Engineer: The target is the KEOPS complex Pcc1-like subunit from Ignisphaera aggregans: MNVVNTLSNKADLVLNLSGDECNMTEIIYNSIFAEVINPANVGKIITKITLDNCSIKIHVEADTISHLRAFLNSILYLINTSIGIIKIGKEFKQSQTQK

The starting binder is a nanobody of 121 residues: QVQLVESGGGLVQAGGSLRLSCAASGFTLSGGDVHWYRQAPGKEREWVAAILADRNLTHYADSVKGRFTISRDNAKNTVYLQMNSLKPEDTAVYYCNVQELTSRGRIEEYWGQGTQVTVSA

This is the structural model for those sequences.
């Protein structure tokens, strides 16, 4: 049995998308899932991502505070990019659709 | 004693299929997120697929989407990876990984020893 968690730096990132933005939550979740689960070159890191209605929670544990910051910064960038792309897509779709 | 055992690997020709199994003993898989990873010689380990404890939601890497299917059989305490339309680039050791968030707010992580999959041209 090889269950040992020695990683001392942790954070929880919670994204709440209320109101009209709640429908974006699953799209954002699916778009970031792979990068959360398999982050590139951030040292020893363990992650879990949860989707609950209008909320995304990301739990992360890292070997150093620097790796924790790097992970959080990269995920926040991805989240912001995903939101921007979804909003551009909604604006384009609305301009193509008439009553 | 907590143990994960992968099985079902082997040699198969391109276009063929295999079903990998990840059986747990000493704990219940239904409470954990289960991932498959693979590692080819000389390459970094690559995430392949996941089935989450939350509603059995499934996720796949782009390289396997549409060809692989992950599933869970709680009665047998086992997770499966059905691999169809296999390609030589799928050749790797496949590892099962289980993660649970404990009441202490920490993730417990378990790995199997791996099963070899070899896909010949």
């Amino acid at each position: 049995m090889n269950v040992v968690n020695t990683l001392s730096n942790k954070a929880d990132l919670v994204l709440n998308l209320s109101g009209d933005e709640c429908n974006m939550t699953e799209i954002i979740y699916n778009s970031i899932f792979a990068e959360v689960i398999n982050p590139a070159n951030v040292g020893k890191i363990i992650t879990k991502i949860t989707l609950d209605n209008c909320s995304i929670k990301i739990h992360v544990e890292a070997d150093t505070i620097s790796h924790l910051r790097a992970f959080l910064n990269s995920i926040l960038y991805l989240i912001n990019t995903s939101i921007g792309i979804i909003k551009i897509g909604k604006e384009f779709k609305q301009s193509q659709t008439q009553k | 004693q907590v143990q994960l055992v992968e099985s079902g690997g082997g040699l198969v020709q391109a276009g063929g299929s295999l079903r990998l199994s990840c059986a747990a003993s000493g704990f219940t898989l239904s409470g954990g997120d289960v991932h498959w990873y693979r590692q080819a010689p000389g390459k970094e380990r690559e995430w392949v697929a996941a089935i989450l404890a939350d509603r059995n939601l499934t996720h796949y890497a782009d390289s396997v989407k549409g060809r692989f299917t992950i599933s869970r059989d709680n009665a047998k305490n086992t997770v499966y990876l059905q691999m169809n339309s296999l390609k030589p680039e799928d050749t790797a050791v496949y590892y099962c990984n289980v993660q649970e968030l404990t009441s202490r707010g920490r993730i417990e992580e378990y790995w199997g020893q791996g099963t070899q999959v070899t896909v010949s041209a």

Where do they meet?

Analyst: Across a helix and the neighbouring strands of the target. Every structure and outcome here is a computed prediction, and none is measured. Numbering is sequential along each chain, with no antibody scheme.

On the helical side, binder H35, W47, A50, L52 and H59 cover a patch formed by target Y29, F33, A34, I37 and N38. On the strands, binder D33 forms a salt bridge with target K48, while binder L101 and I107 lie over target I46, T47, K48 and H59. Both chains have an H59. Every swap is in the binder, and each trial is compared with the incumbent, the best design so far.

Engineer: Rate E109K, in CDR3, for predicted binding: helps, hurts, or neutral?

Analyst: Hurts, badly. E109 only grazes target V3 and I46, yet with lysine the binder has no reliable placement. The charge reversal may matter, but those faint contacts do not explain the loss.

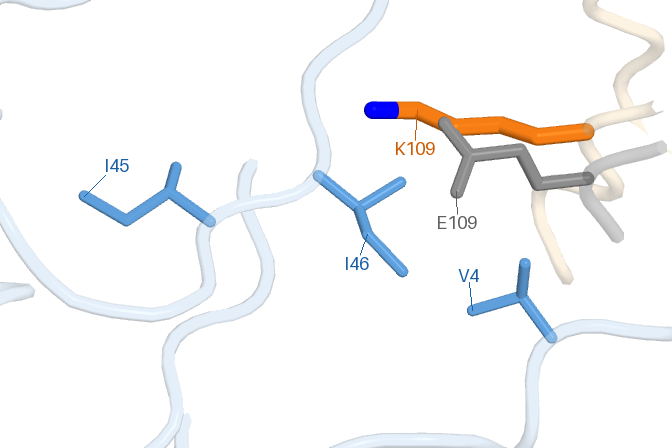
E109K, with the old side chain in gray, the new one in orange, and target V4, I45 and I46 in blue. Here and below, any dashes link polar atoms that lie close in one sampled model; a bond that most other predictions lack is treated as absent in the text.

Engineer: Is modelled binding stronger or weaker with G105L, also in CDR3?

Analyst: Much weaker. The glycine brushes target K10, H59 and E61, and the leucine variant finds no convincing fit. A bulky hydrocarbon plausibly suits this polar patch poorly.

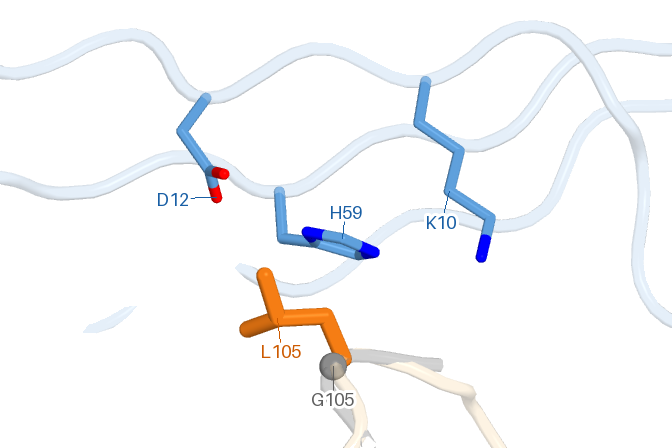
G105L with target K10, D12 and H59.

Engineer: Is Q99K, in CDR3, predicted to be a gain-of-affinity swap?

Analyst: Yes, predicted affinity improves, and this becomes the incumbent. Glutamine hardly reaches target I46 and T47, whereas lysine rests against I46. Its long carbon chain probably offers the isoleucine a better nonpolar surface.

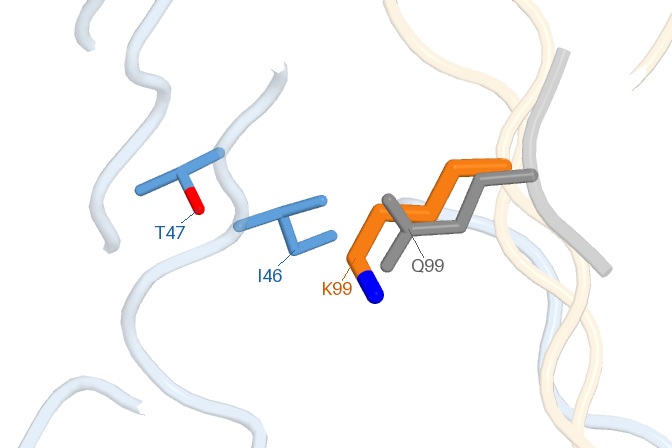
Q99K with target I46 and T47.

Engineer: With K99 in place, does E109K impair computed binding?

Analyst: Yes, severely. In this incumbent E109 lies against target I46, and lysine again leaves the complex uncertain. The same result in both backgrounds suggests that positive charge is unwelcome at 109.

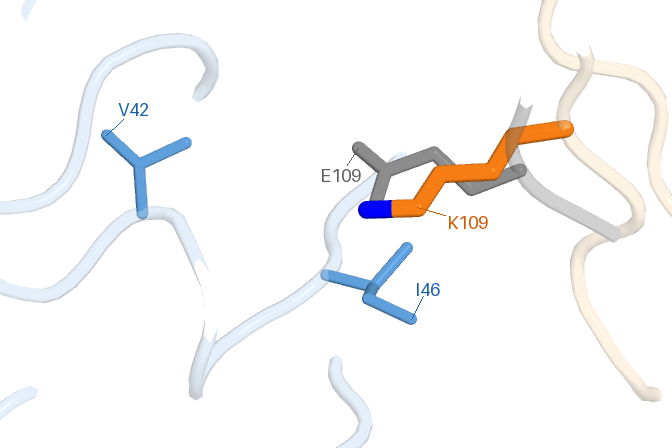
E109K with target V42 and I46.

Engineer: Does R106Y, in CDR3, help, hurt, or make no difference?

Analyst: It is about neutral in the prediction, so the incumbent stays. Arginine hydrogen-bonds to the backbone of target L7, leans on K10 and E61, and forms a salt bridge with E61. Tyrosine merely skims target N5, K10, H59 and E61, so those arginine bonds appear dispensable here.

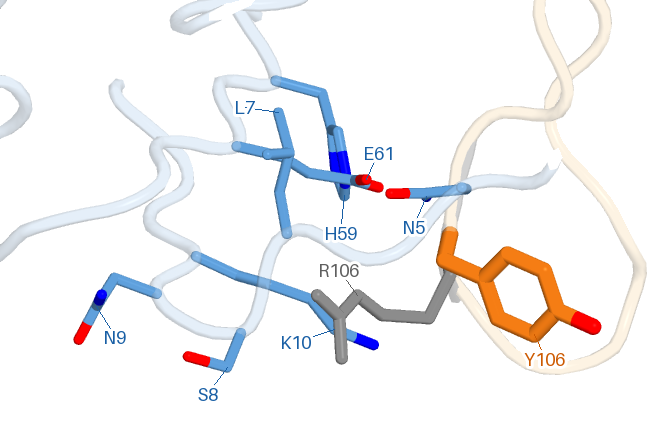
R106Y with target N5, L7, K10, H59 and E61.

Engineer: Take L101E and Y110R together, both in CDR3. Stronger or weaker?

Analyst: Neither; predicted binding is about equal, and the pair is not kept. L101 lies on target K48 and H59, while glutamate instead makes a salt bridge with target K57, perhaps an even trade. Position 110 has no lasting contact with either side chain.

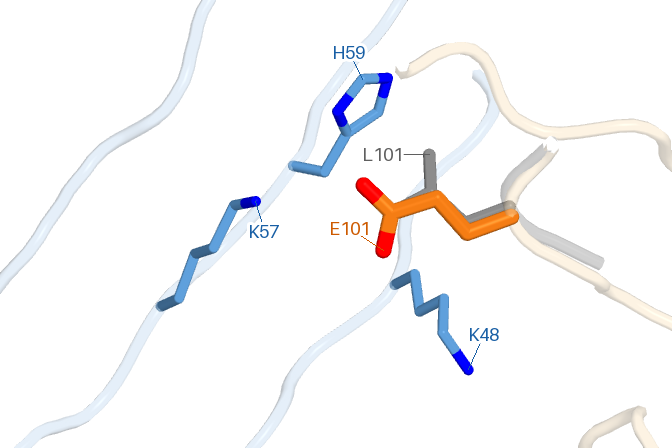
L101E with target K48, K57 and H59.

Engineer: Does D33N in CDR1, with A50G in CDR2, raise expected affinity?

Analyst: No, expected affinity falls sharply, and no dependable complex emerges. Asparagine removes the charge that D33 pairs with target K48, and glycine removes the methyl group that A50 sets against target F33. Either loss could be responsible.

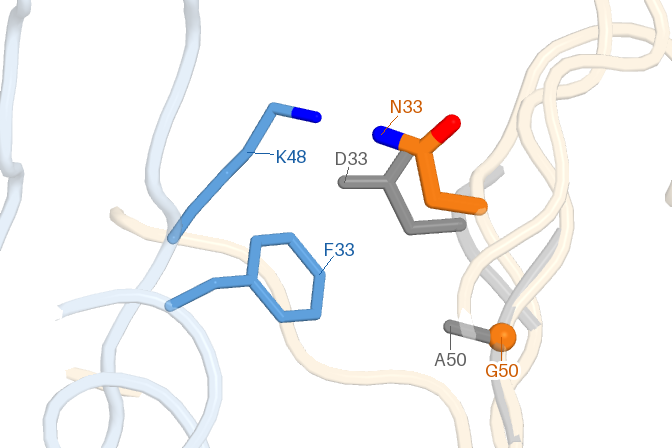
D33N and A50G laid onto the earlier design's pose, with target F33 and K48.

Engineer: Do the CDR3 swaps K99Q and G105S impair binding?

Analyst: Yes, predicted binding is greatly impaired, with no clear docking arrangement. In the incumbent, K99 meets target I46 and the G105 backbone hydrogen-bonds to target H59. Undoing Q99K probably costs something, but the serine's share cannot be separated.

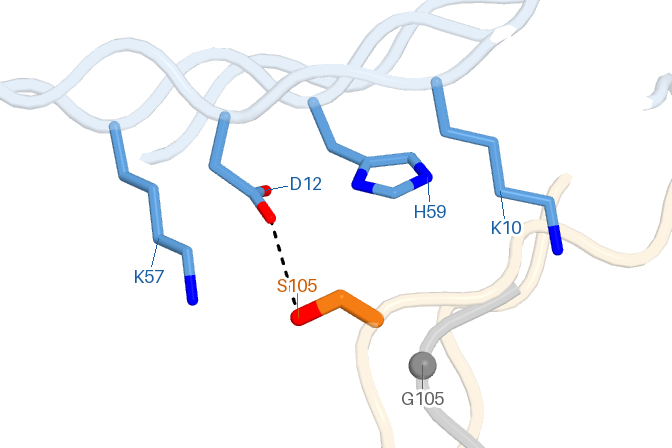
G105S with target K10, D12, K57 and H59.

Engineer: How do you rate D33G in CDR1 with I107K in CDR3?

Analyst: The pair hurts modelled binding heavily, and the binder cannot be placed with confidence. Glycine cannot supply the salt bridge to target K48. I107 covers target I46, T47 and H59 while its backbone bonds to E61, and lysine would bring a charge into that partly nonpolar seat. Both swaps are suspects.

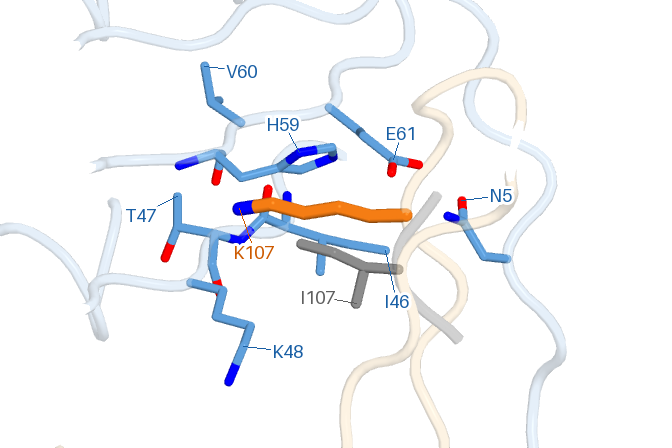
I107K laid onto the earlier design's pose, with target I46, T47, H59 and E61.

Engineer: Stronger or weaker for L52F in CDR2 plus R106I in CDR3?

Analyst: Weaker, as computed. F52 keeps the leucine's contact with target F33 and adds I49, but binder A50 loses target F33 and binder W47 loses target A34, which may reflect crowding. Meanwhile I106 gives up the arginine's bonds to target L7 and E61, and only brushes N5, K10 and E61.

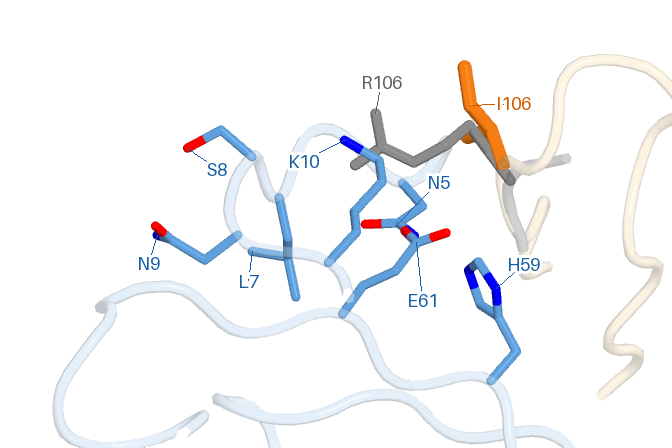
R106I with target N5, L7, K10 and E61.

Engineer: Is A50R in CDR2, with E109S in CDR3, a gain in affinity?

Analyst: No, it greatly reduces predicted affinity and leaves no trustworthy pose. Arginine may be too large for the space A50 occupies against target F33. Serine also removes the charge and reach of E109, which lies on target I46, so the cause stays open.

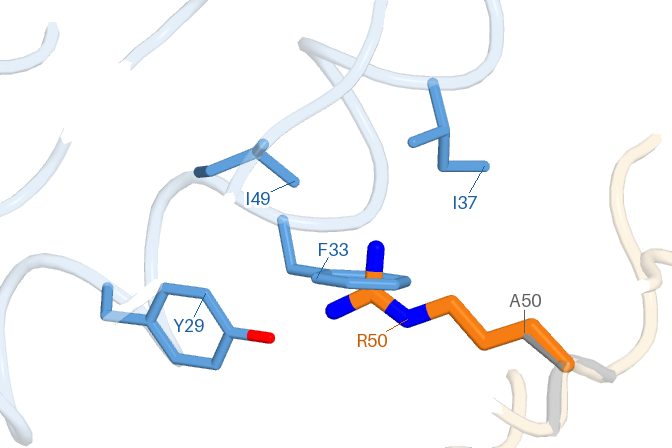
A50R laid onto the earlier design's pose, with target Y29, F33, I37 and I49.

Engineer: Does H35Y in CDR1, with L101F in CDR3, impair binding?

Analyst: No, modelled binding is about unchanged, and the incumbent stays. Position 35 still meets target I37, and 101 still meets target K48 and H59. Binder K99 adds contact with target T47. Larger rings seem tolerated at these positions without clear benefit.

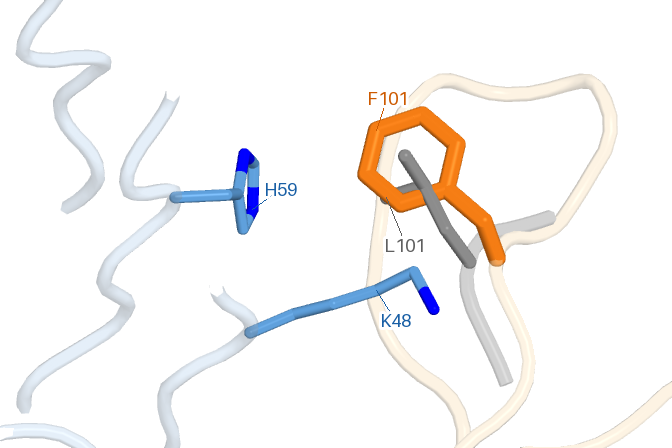
L101F with target K48 and H59.

Engineer: Rate D54S in CDR2 with G105D in CDR3: helps, hurts, or neutral?

Analyst: Helps, by the prediction, and both join K99 in the incumbent. D54 scarcely reaches target L51, whereas serine hydrogen-bonds to its backbone. D105 exchanges the glycine's backbone bond to target H59 for a backbone bond and a salt bridge with K10, despite the like charge of target D12 nearby. Binder L57 gains target Y29 and L51, while framework Y37 loses its bond to target I37 and framework W47 loses target A34. Neither swap can take sole credit, but 105 evidently need not be glycine.

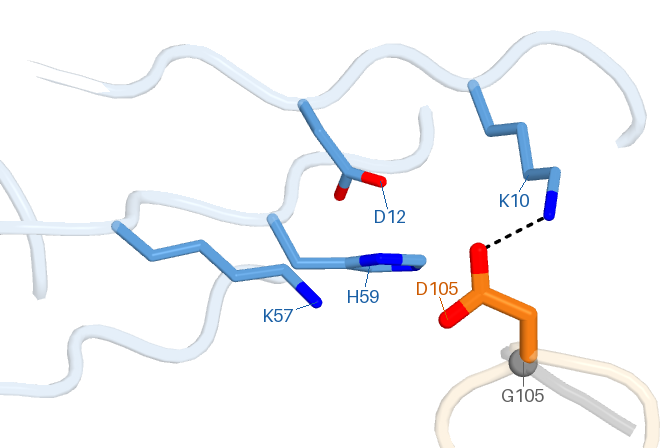
G105D with target K10, D12, K57 and H59.

Engineer: With R106S and Y110Q, both in CDR3, is binding stronger or weaker?

Analyst: Weaker in the model. R106 rests on target K10 and pairs with E61. Serine hydrogen-bonds to K10, but that salt bridge goes, as does the backbone bond from binder D105 to K10. Position 110 makes no steady contact before or after, so 106 is the likelier cause, though it is not isolated.

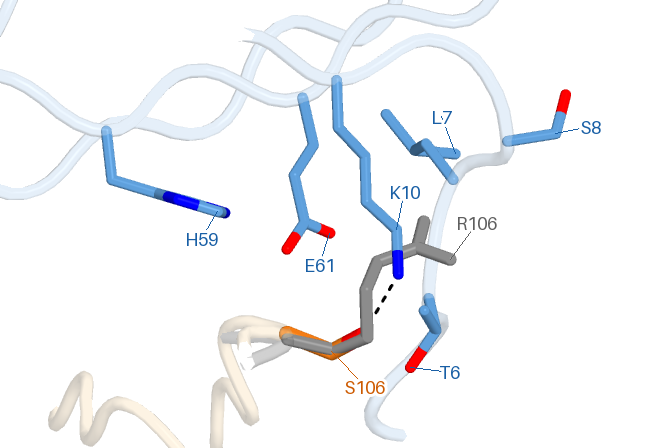
R106S with target K10, H59 and E61.

Engineer: Is H59W, in the binder's CDR2, a gain-of-affinity swap?

Analyst: No, computed affinity drops steeply. Histidine touches target Y29 and F33 and hydrogen-bonds to Y29. Tryptophan keeps both neighbours and adds N30, and binder L52 gains target Y29, but the hydrogen bond disappears. That loss or the larger ring's bulk may outweigh the added contact.

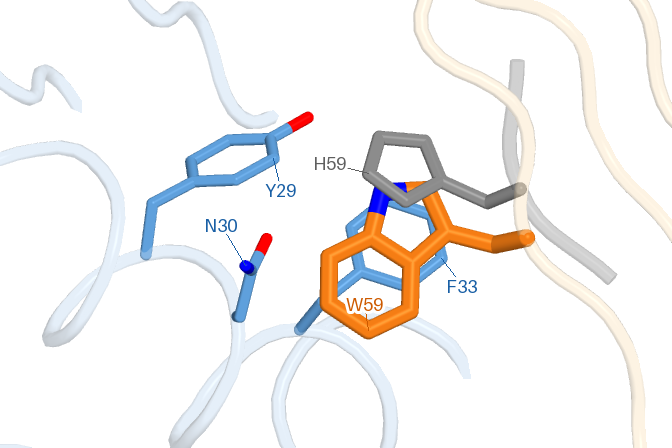
Binder H59W with target Y29, N30 and F33.

Engineer: Do L52A in CDR2 and E100A in CDR3 impair binding?

Analyst: No, they improve predicted binding, and both enter the incumbent. A52 still meets target F33, and position 100 still only grazes target K48. The gains are in CDR1: the G31 backbone bonds to target K48, and D33 reaches target I37 and bonds to the I49 backbone. Binder W47 lets go of target F33 and I37, and binder L57 of target L51. Smaller side chains may let CDR1 settle closer, though either swap could drive this.

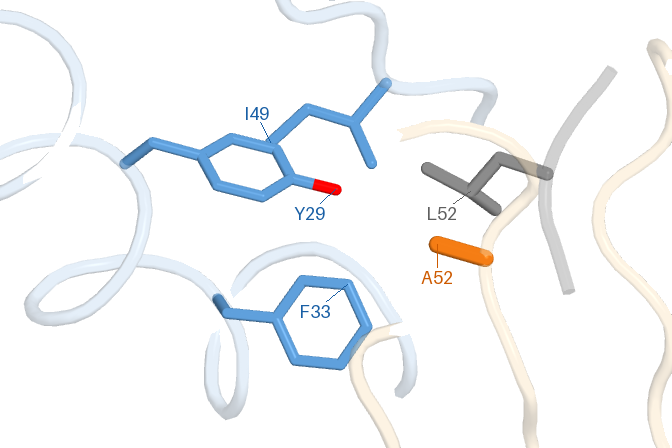
L52A with target Y29, F33 and I49.

Engineer: Do L101S and I107Y, both in CDR3, help, hurt, or neither?

Analyst: They hurt predicted binding greatly, leaving the binding geometry unresolved. L101 covers target K48 and H59, and I107 spans target I46, T47, K48, H59 and E61. Serine offers little nonpolar surface, and tyrosine may not fit the isoleucine's seat. The earlier tolerance at 101 points toward 107, without proving it.

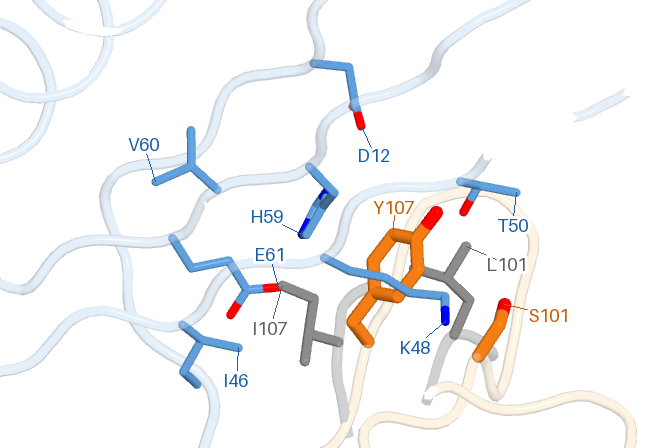
I107Y and L101S with target I46, K48, H59 and E61.

Engineer: Pick the word for R106F, in CDR3: stronger or weaker?

Analyst: Weaker, as predicted. Here arginine only skims target T6, K10 and E61, while phenylalanine lies against K10. Binder S54 trades contact with target Y29 for T50, and binder D105 gains a backbone bond to target H59. These contacts do not explain the decline, especially as tyrosine is neutral in an earlier incumbent.

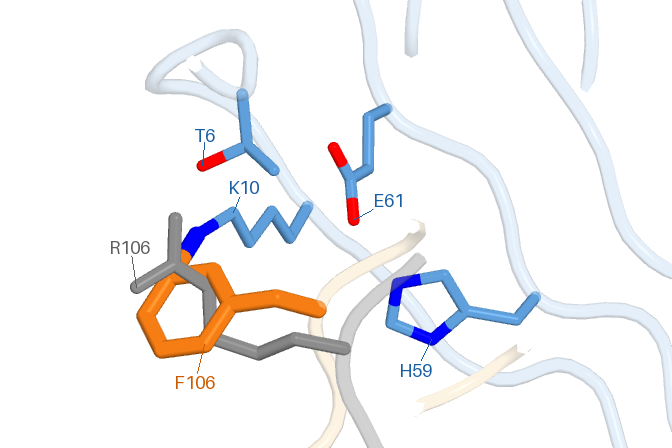
R106F with target T6, K10, H59 and E61.

Engineer: Which design comes out best overall?

Analyst: The one carrying L52A, D54S, Q99K, E100A and G105D, which is predicted to be far better than the start and has a confidently modelled interface: QVQLVESGGGLVQAGGSLRLSCAASGFTLSGGDVHWYRQAPGKEREWVAAIAASRNLTHYADSVKGRFTISRDNAKNTVYLQMNSLKPEDTAVYYCNVKALTSRDRIEEYWGQGTQVTVSA

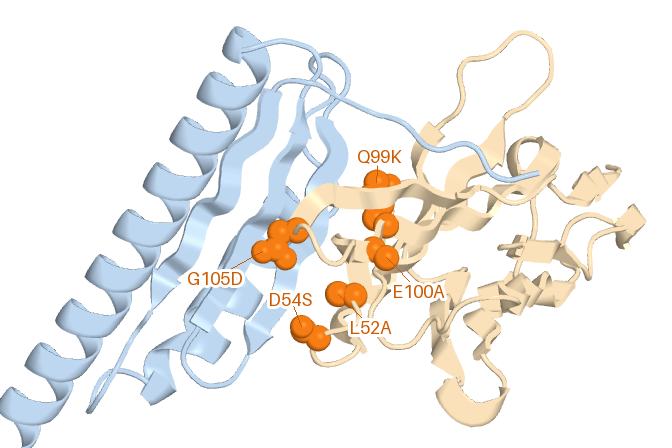
The whole final complex, with the target in pale blue, the binder in pale orange and the side chains that differ from the start as orange spheres.

Engineer: What does this target want from a binder?

Analyst: Along the strands, the predictions favor nonpolar contact bordered by acidic side chains. Binder I107 spans target I46 to K48, H59 and E61, with binder K99 on I46 and binder L101 on K48 and H59. Binder D33 pairs with target K48, and in the final model binder E109 pairs with target K44, which may explain why lysine fares poorly at 109. Aspartate is accepted at binder 105, near target K10, although the final model keeps its backbone bond there without the salt bridge.

Around target Y29, F33, I37 and L51, they favor compact binder residues: alanine at 50 and 52, serine at 54, and histidine over tryptophan at 59. Binder positions 35 and 101 allow some variety, and nothing tried at 106 beats arginine.

The predictions argue most directly against lysine at 109, leucine at 105, tryptophan at 59 and, less strongly, phenylalanine at 106. They also disfavor replacing binder D33, A50 or I107, although that evidence, like the support for A52, S54, A100 and D105, comes only from paired swaps.